Side-chain substitutions in a minibinder against a UPF0260 protein

The target was the UPF0260 protein IMCC3135_10325. Its binding site combined an exposed strand edge, an acidic loop and a neighbouring helix bearing hydrophobic side chains.

Target sequence: MSKGDRPFWEDLSLDDMSDEQWESLCDRCGRCCLQKLEDEDTEEVWFTRISCRQLNTQTGRCKDYAGRFQKVPDCLAVRPITAEKIRWLPVSCAYRKLAVGDPLESWHPLISGRSESVVEAGIGVAGQCVSENNIPVAEYFRYVVHWDEEGGD

Starting binder, 63 residues: GTYLETVSFRRFYRIAKRLERNGIPFIIYFRVVDGHEYISAEYHDKYGETMIYRLRVLRIERQ

This is the structural model for those sequences.
Amino acid sequence: MSKGDRPFWEDLSLDDMSDEQWESLCDRCGRCCLQKLEDEDTEEVWFTRISCRQLNTQTGRCKDYAGRFQKVPDCLAVRPITAEKIRWLPVSCAYRKLAVGDPLESWHPLISGRSESVVEAGIGVAGQCVSENNIPVAEYFRYVVHWDEEGGD
Amino acid sequence: GTYLETVSFRRFYRIAKRLERNGIPFIIYFRVVDGHEYISAEYHDKYGETMIYRLRVLRIERQ
């Protein structure tokens, strides 16, 4: 069966991807590094605009990606994907999209051919978040973001 | 007296916003009680009763 022209993410399960294919799905948005509140009773996950202390808030990138688990033991390792991890990923995340059977967004770099389309779509966190170093946990509820409830979209 | 209720995030948010909108003094604090994590909003109502609404959550530093 020939599938030479089909994109790899339509042909492969997430578990079967090479490391290179897996890493190419990441849009580098930084949203998964935002602090979350999980309601233990309903299992709802609420993202905030408060970032992990290891996120550079100006670039939206982890300061030391290779050493992240030593510095932040609770850092999310997205691979392998699980139902529990899907809840902790933003709905815009390619890993979550593919795990639930949704297509990649039109702004995703693999679709658009350009990395700039992520920022143009308003997805990235660079300049849009504040470090956890500056915010008490009790105040986190004030920083919850409502990406899926923004008006006009 | 003291009234204490554990509420969902949506209800907690509405309560906190109502207190802010109406200028009712309140405090919000984080506390671990018997291994459970809470964000609590505490204020005194118009009858002098201490009201505590709390949200049971997990924080990022644990996952």

The binder's fourth strand paired with the backbone of target Glu38 and Glu40, while its helix lay against target Trp46 and Phe141. All structures and effects on binding were computational predictions, not measurements.

The first mutant changed binder Arg59 to Val and Glu61 to Asn, and it ranked far higher than the start. On the fourth strand, Arg59 had rested against target Val137, whereas valine met Leu37 and Tyr140. In the following loop, Asn61 replaced glancing contacts with a hydrogen bond to the backbone of target Cys32. Binder Ile60 also paired with target Lys36, so longer strand pairing may have helped, although neither substitution was tested alone. This design became the current lead.

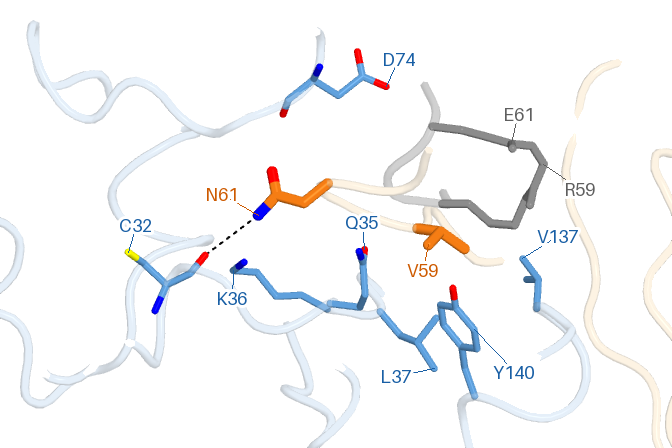
Arg59 to Val and Glu61 to Asn near target Cys32, Leu37 and Tyr140, with the old binder overlaid on the new pose, old side chains gray, new ones orange and target residues blue. Each close-up shows one of several predicted models, with close polar atoms joined by dashes; only those that persist from model to model count as bonds in the text.

With binder Arg10 to Lys and Phe30 to Lys, computed binding fell sharply. In the helix, Lys10 still touched target Trp46 but lacked arginine's salt bridge to Glu44. On the second strand, Phe30 had covered target Val137 and Ala138, while lysine only grazed Ala138. Either loss could have been responsible, and the lead was kept.

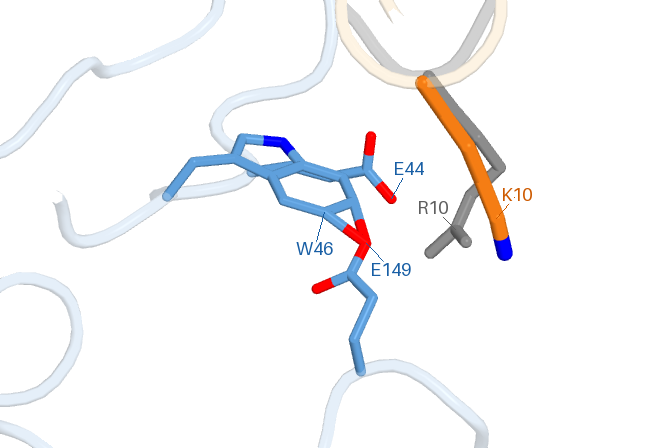
Arg10 to Lys beside target Glu44 and Trp46.

Changing binder Ile28 to Leu and Gln63 to Tyr left the ranking about level, so neither was retained. Leucine, on the second strand, kept contact with target Phe141 but lost Ala138. The terminal tyrosine leaned on target Leu76, where glutamine had only brushed nearby residues.

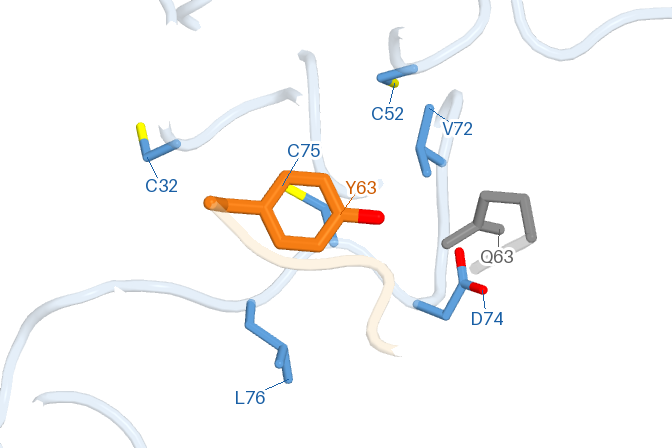
Gln63 to Tyr near target Asp74, Cys75 and Leu76, with the old binder overlaid on the new pose.

The mutant carrying binder Arg56 to Tyr and Val57 to Tyr was predicted to bind far more weakly and was discarded. Tyr56 preserved the fourth strand's backbone bond to target Glu40 but gave up a salt bridge to Asp41. Tyr57 kept valine's contact with target Leu37 and added a hydrogen bond to the Val137 backbone. Contacts elsewhere disappeared, suggesting that the larger rings disturbed the fit.

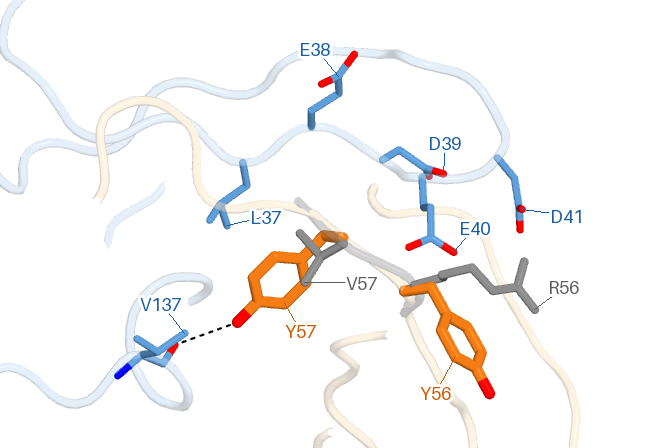
Arg56 to Tyr and Val57 to Tyr with target Leu37, Glu40, Asp41 and Val137.

Computed binding went up with binder Ser8 to Thr and Leu58 to Arg. Loop position 8 remained at the margin of the interface. Leu58 had lain against target Glu38 and Glu40, and arginine formed salt bridges with both while preserving the strand pairing. Matching these charges plausibly outweighed the nearness of positively charged target Arg87, though a contribution from Thr8 could not be excluded. Both substitutions entered the lead.

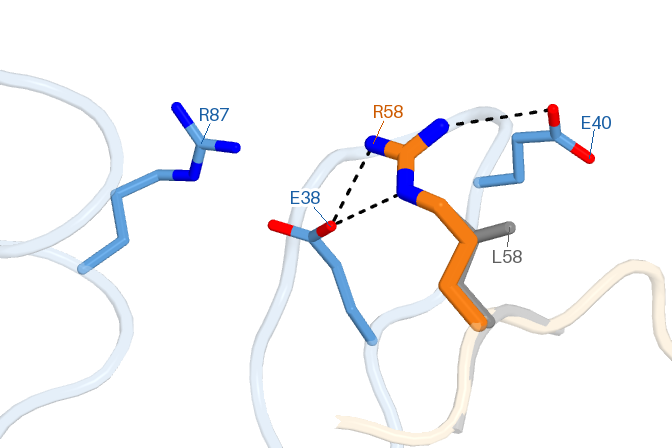
Leu58 to Arg among target Glu38, Glu40 and Arg87.

Binder Ile28 to Ser, made alone, outperformed the current lead in silico and was carried forward. Like isoleucine, serine touched target Ala138 and Phe141, but it also hydrogen-bonded to Glu139 and the Ala138 backbone. Binder Phe26 gained contact with target Phe141, and binder Tyr13 with target Val144. A small hydroxyl-bearing residue apparently satisfied polar groups on the target helix while letting its neighbours settle closer.

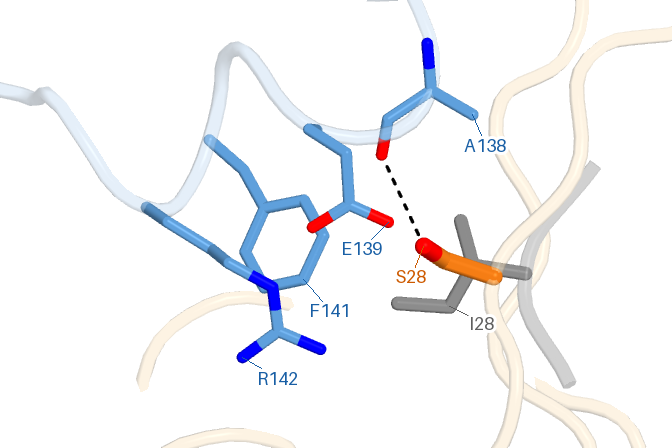
Ile28 to Ser against target Ala138, Glu139 and Phe141.

Binder Tyr29 to Gln with Val57 to Asn ranked lower and was set aside. Position 29, on the second strand, scarcely reached target Ala138 in either form. Asn57 lost valine's packing against target Leu37, and binder Ile39 and Val59 lost theirs too. A polar amide probably loosened this hydrophobic cluster.

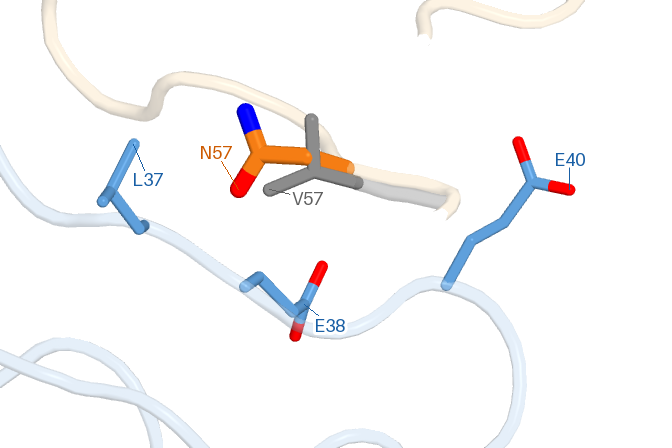
Val57 to Asn beside target Leu37, Glu38 and Glu40.

The single substitution of binder Phe9 to Arg lowered computed binding greatly, and the lead stood. From the helix, phenylalanine had contacted target Leu37, Asp39, Trp46, Phe141 and Val144, with a backbone hydrogen bond to Asp39. Arginine retained only Trp46, and neighbouring binder Arg10 lost its salt bridge. A flexible, charged side chain seemed a poor replacement for a ring in this largely nonpolar pocket.

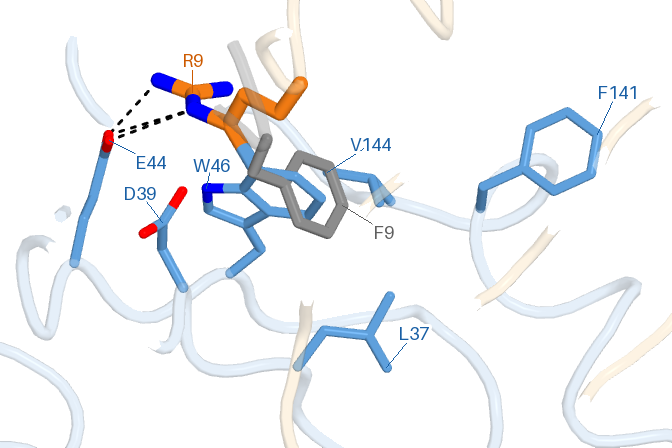
Phe9 to Arg among target Leu37, Trp46, Phe141 and Val144.

Predicted binding was essentially unchanged by binder Leu55 to Met and Arg56 to Met, which were not adopted. Position 55 stayed peripheral. Met56 lost the salt bridges to target Glu40 and Asp41 but kept the backbone bond. The charge therefore looked dispensable, making Tyr57 the likelier cause of the earlier double-tyrosine result.

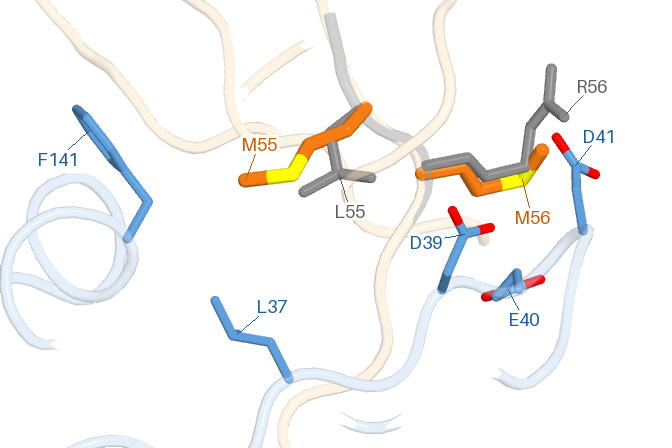
Leu55 to Met and Arg56 to Met near target Asp39, Glu40 and Asp41.

A mutant combining binder Tyr29 to Gln with Ile60 to Gln ranked alongside the lead without replacing it. Gln60 stopped packing against target Lys36 but preserved the backbone bond to it and the contact with Trp88. Gln29 again hardly met the target, and its tolerance here pointed to Asn57 as the earlier liability.

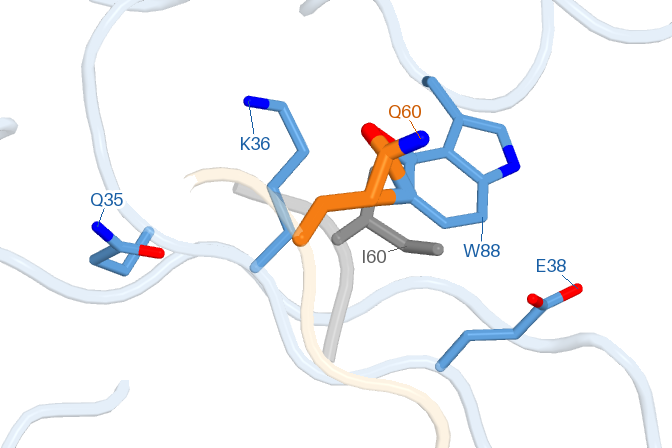
Ile60 to Gln with target Lys36 and Trp88.

Binder Tyr13 to Ser and Arg58 to Trp together made little difference in silico, and the lead was retained. Serine gave up the helix tyrosine's contacts with target Trp46 and Val144. Tryptophan kept the strand pairing and exchanged arginine's salt bridges for a hydrogen bond to target Glu40. A hydrogen-bond donor, which leucine lacked, may thus have been sufficient at position 58.

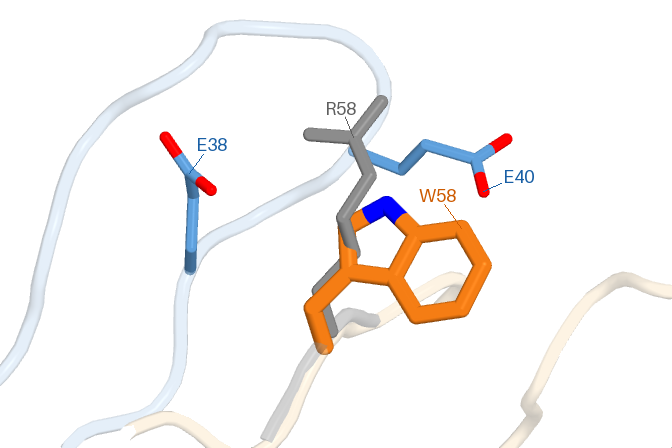
Arg58 to Trp beside target Glu38 and Glu40.

After binder Ile39 to Met and Leu55 to Ile, computed binding held steady, and neither was kept. On the third strand, methionine still touched target Leu37 and Val137 but traded Ala138 for Phe141, apparently an even hydrophobic exchange. Position 55 lost its faint contact with target Asp39.

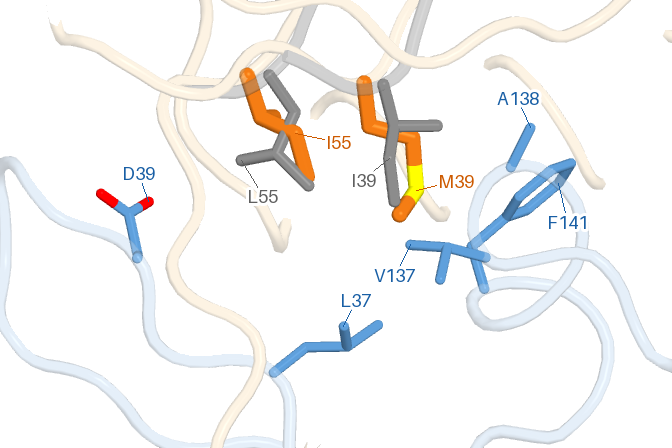
Ile39 to Met and Leu55 to Ile near target Leu37, Val137 and Phe141.

Substituting binder Arg31 to Lys and Val59 to Ile gave a similar ranking, leaving the lead in place. Neither residue at second-strand position 31 engaged the target consistently. Ile59 stayed against target Tyr140 and shifted from Leu37 to Val137, suggesting room for a slightly larger branched side chain.

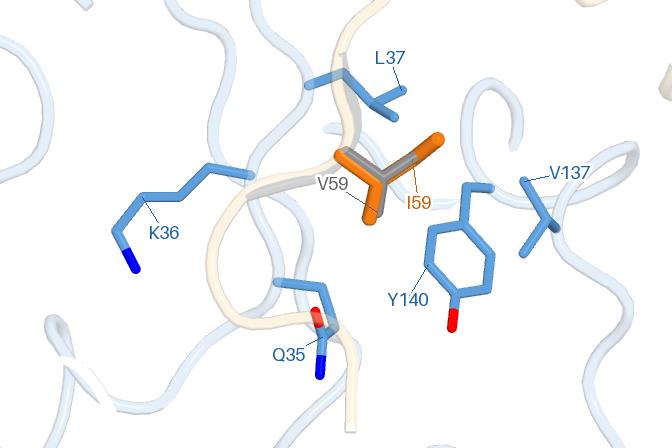
Val59 to Ile among target Leu37, Val137 and Tyr140.

The mutant with binder His36 to Arg and Val59 to Trp underperformed in silico and was dropped. On the third strand, histidine had hydrogen-bonded to target Glu40, whereas arginine found no stable partner. Trp59 added target Val137 to valine's contacts, but binder Phe30 and Ile39 each lost some packing. The missing bond, crowding by tryptophan or both could have explained the decline.

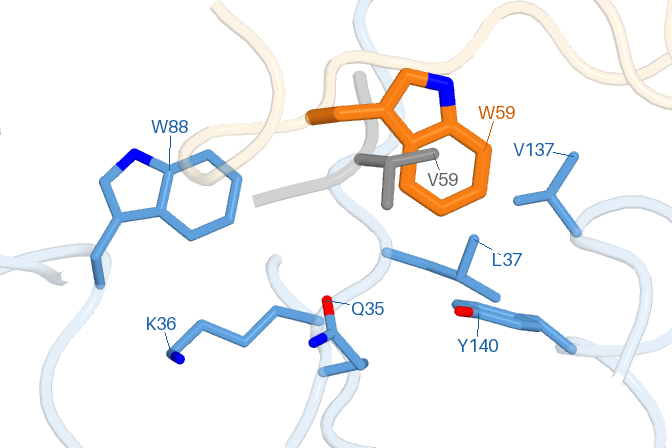
Val59 to Trp with target Leu37, Trp88, Val137 and Tyr140.

Binder Ile60 to Leu with Asn61 to Ile was predicted to bind about as tightly as the lead and was not taken forward. Leu60 preserved the contacts with target Lys36 and Trp88 and added Glu38. Ile61 rested on target Gln35, which asparagine had only skimmed in this lead. The extra packing brought no evident benefit.

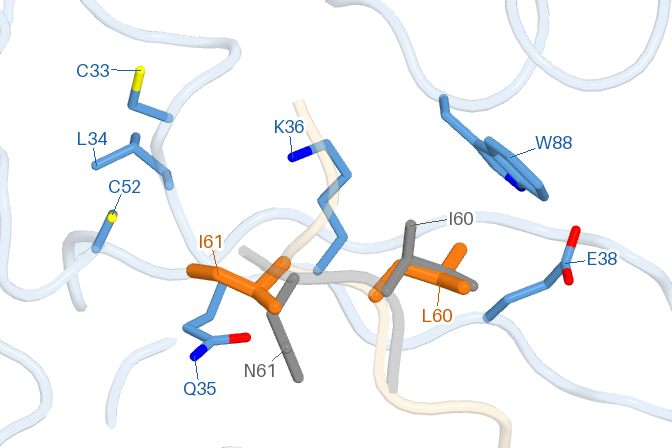
Ile60 to Leu and Asn61 to Ile near target Gln35, Lys36, Glu38 and Trp88.

Changing binder Glu20 to Trp produced no clear shift in rank, so glutamate stayed. This helix position exchanged a salt bridge with target Arg142 for packing against Phe141 and Arg142, and the two kinds of interaction may have been of similar value.

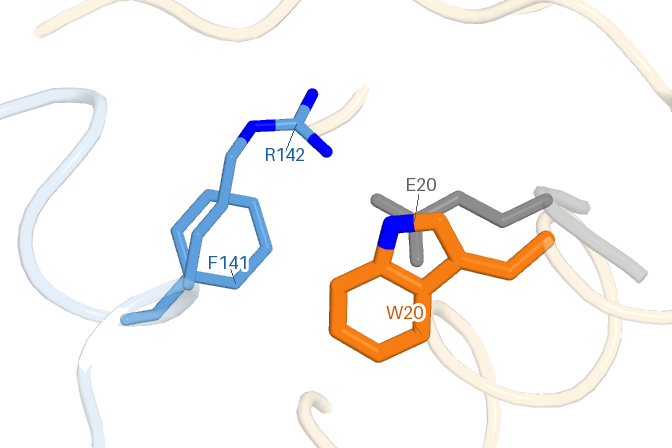
Glu20 to Trp beside target Phe141 and Arg142.

The best design overall carried Ser8 to Thr, Ile28 to Ser, Leu58 to Arg, Arg59 to Val and Glu61 to Asn. It ranked far higher than the start, and its interface was predicted with confidence.

Final sequence: GTYLETVTFRRFYRIAKRLERNGIPFISYFRVVDGHEYISAEYHDKYGETMIYRLRVRVINRQ

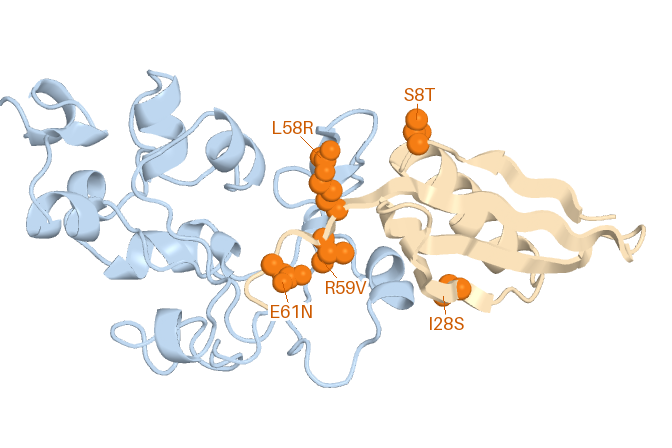
The final complex, with the target pale blue, the binder pale orange and side chains differing from the start as orange spheres.

Against this target, the predictions favored a binder whose positions 56, 58 and 60 paired through the backbone with target Glu40, Glu38 and Lys36. Those side chains could vary, although position 58 seemed to prefer a residue able to bond with the target glutamates. Between them, compact hydrophobic residues at binder positions 57 and 59 suited the surface around target Leu37 and Tyr140. The clearest evidence supported an aromatic binder Phe9 in the pocket lined by target Trp46 and Phe141, and a small, polar binder Ser28 beside target Ala138 and Glu139.

The predictions argued strongly against arginine at binder position 9. Less certainly, because the substitutions came in pairs, they also disfavored bulky or polar residues at 57, lysines in place of Arg10 and Phe30, and tryptophan at 59 combined with the loss of His36.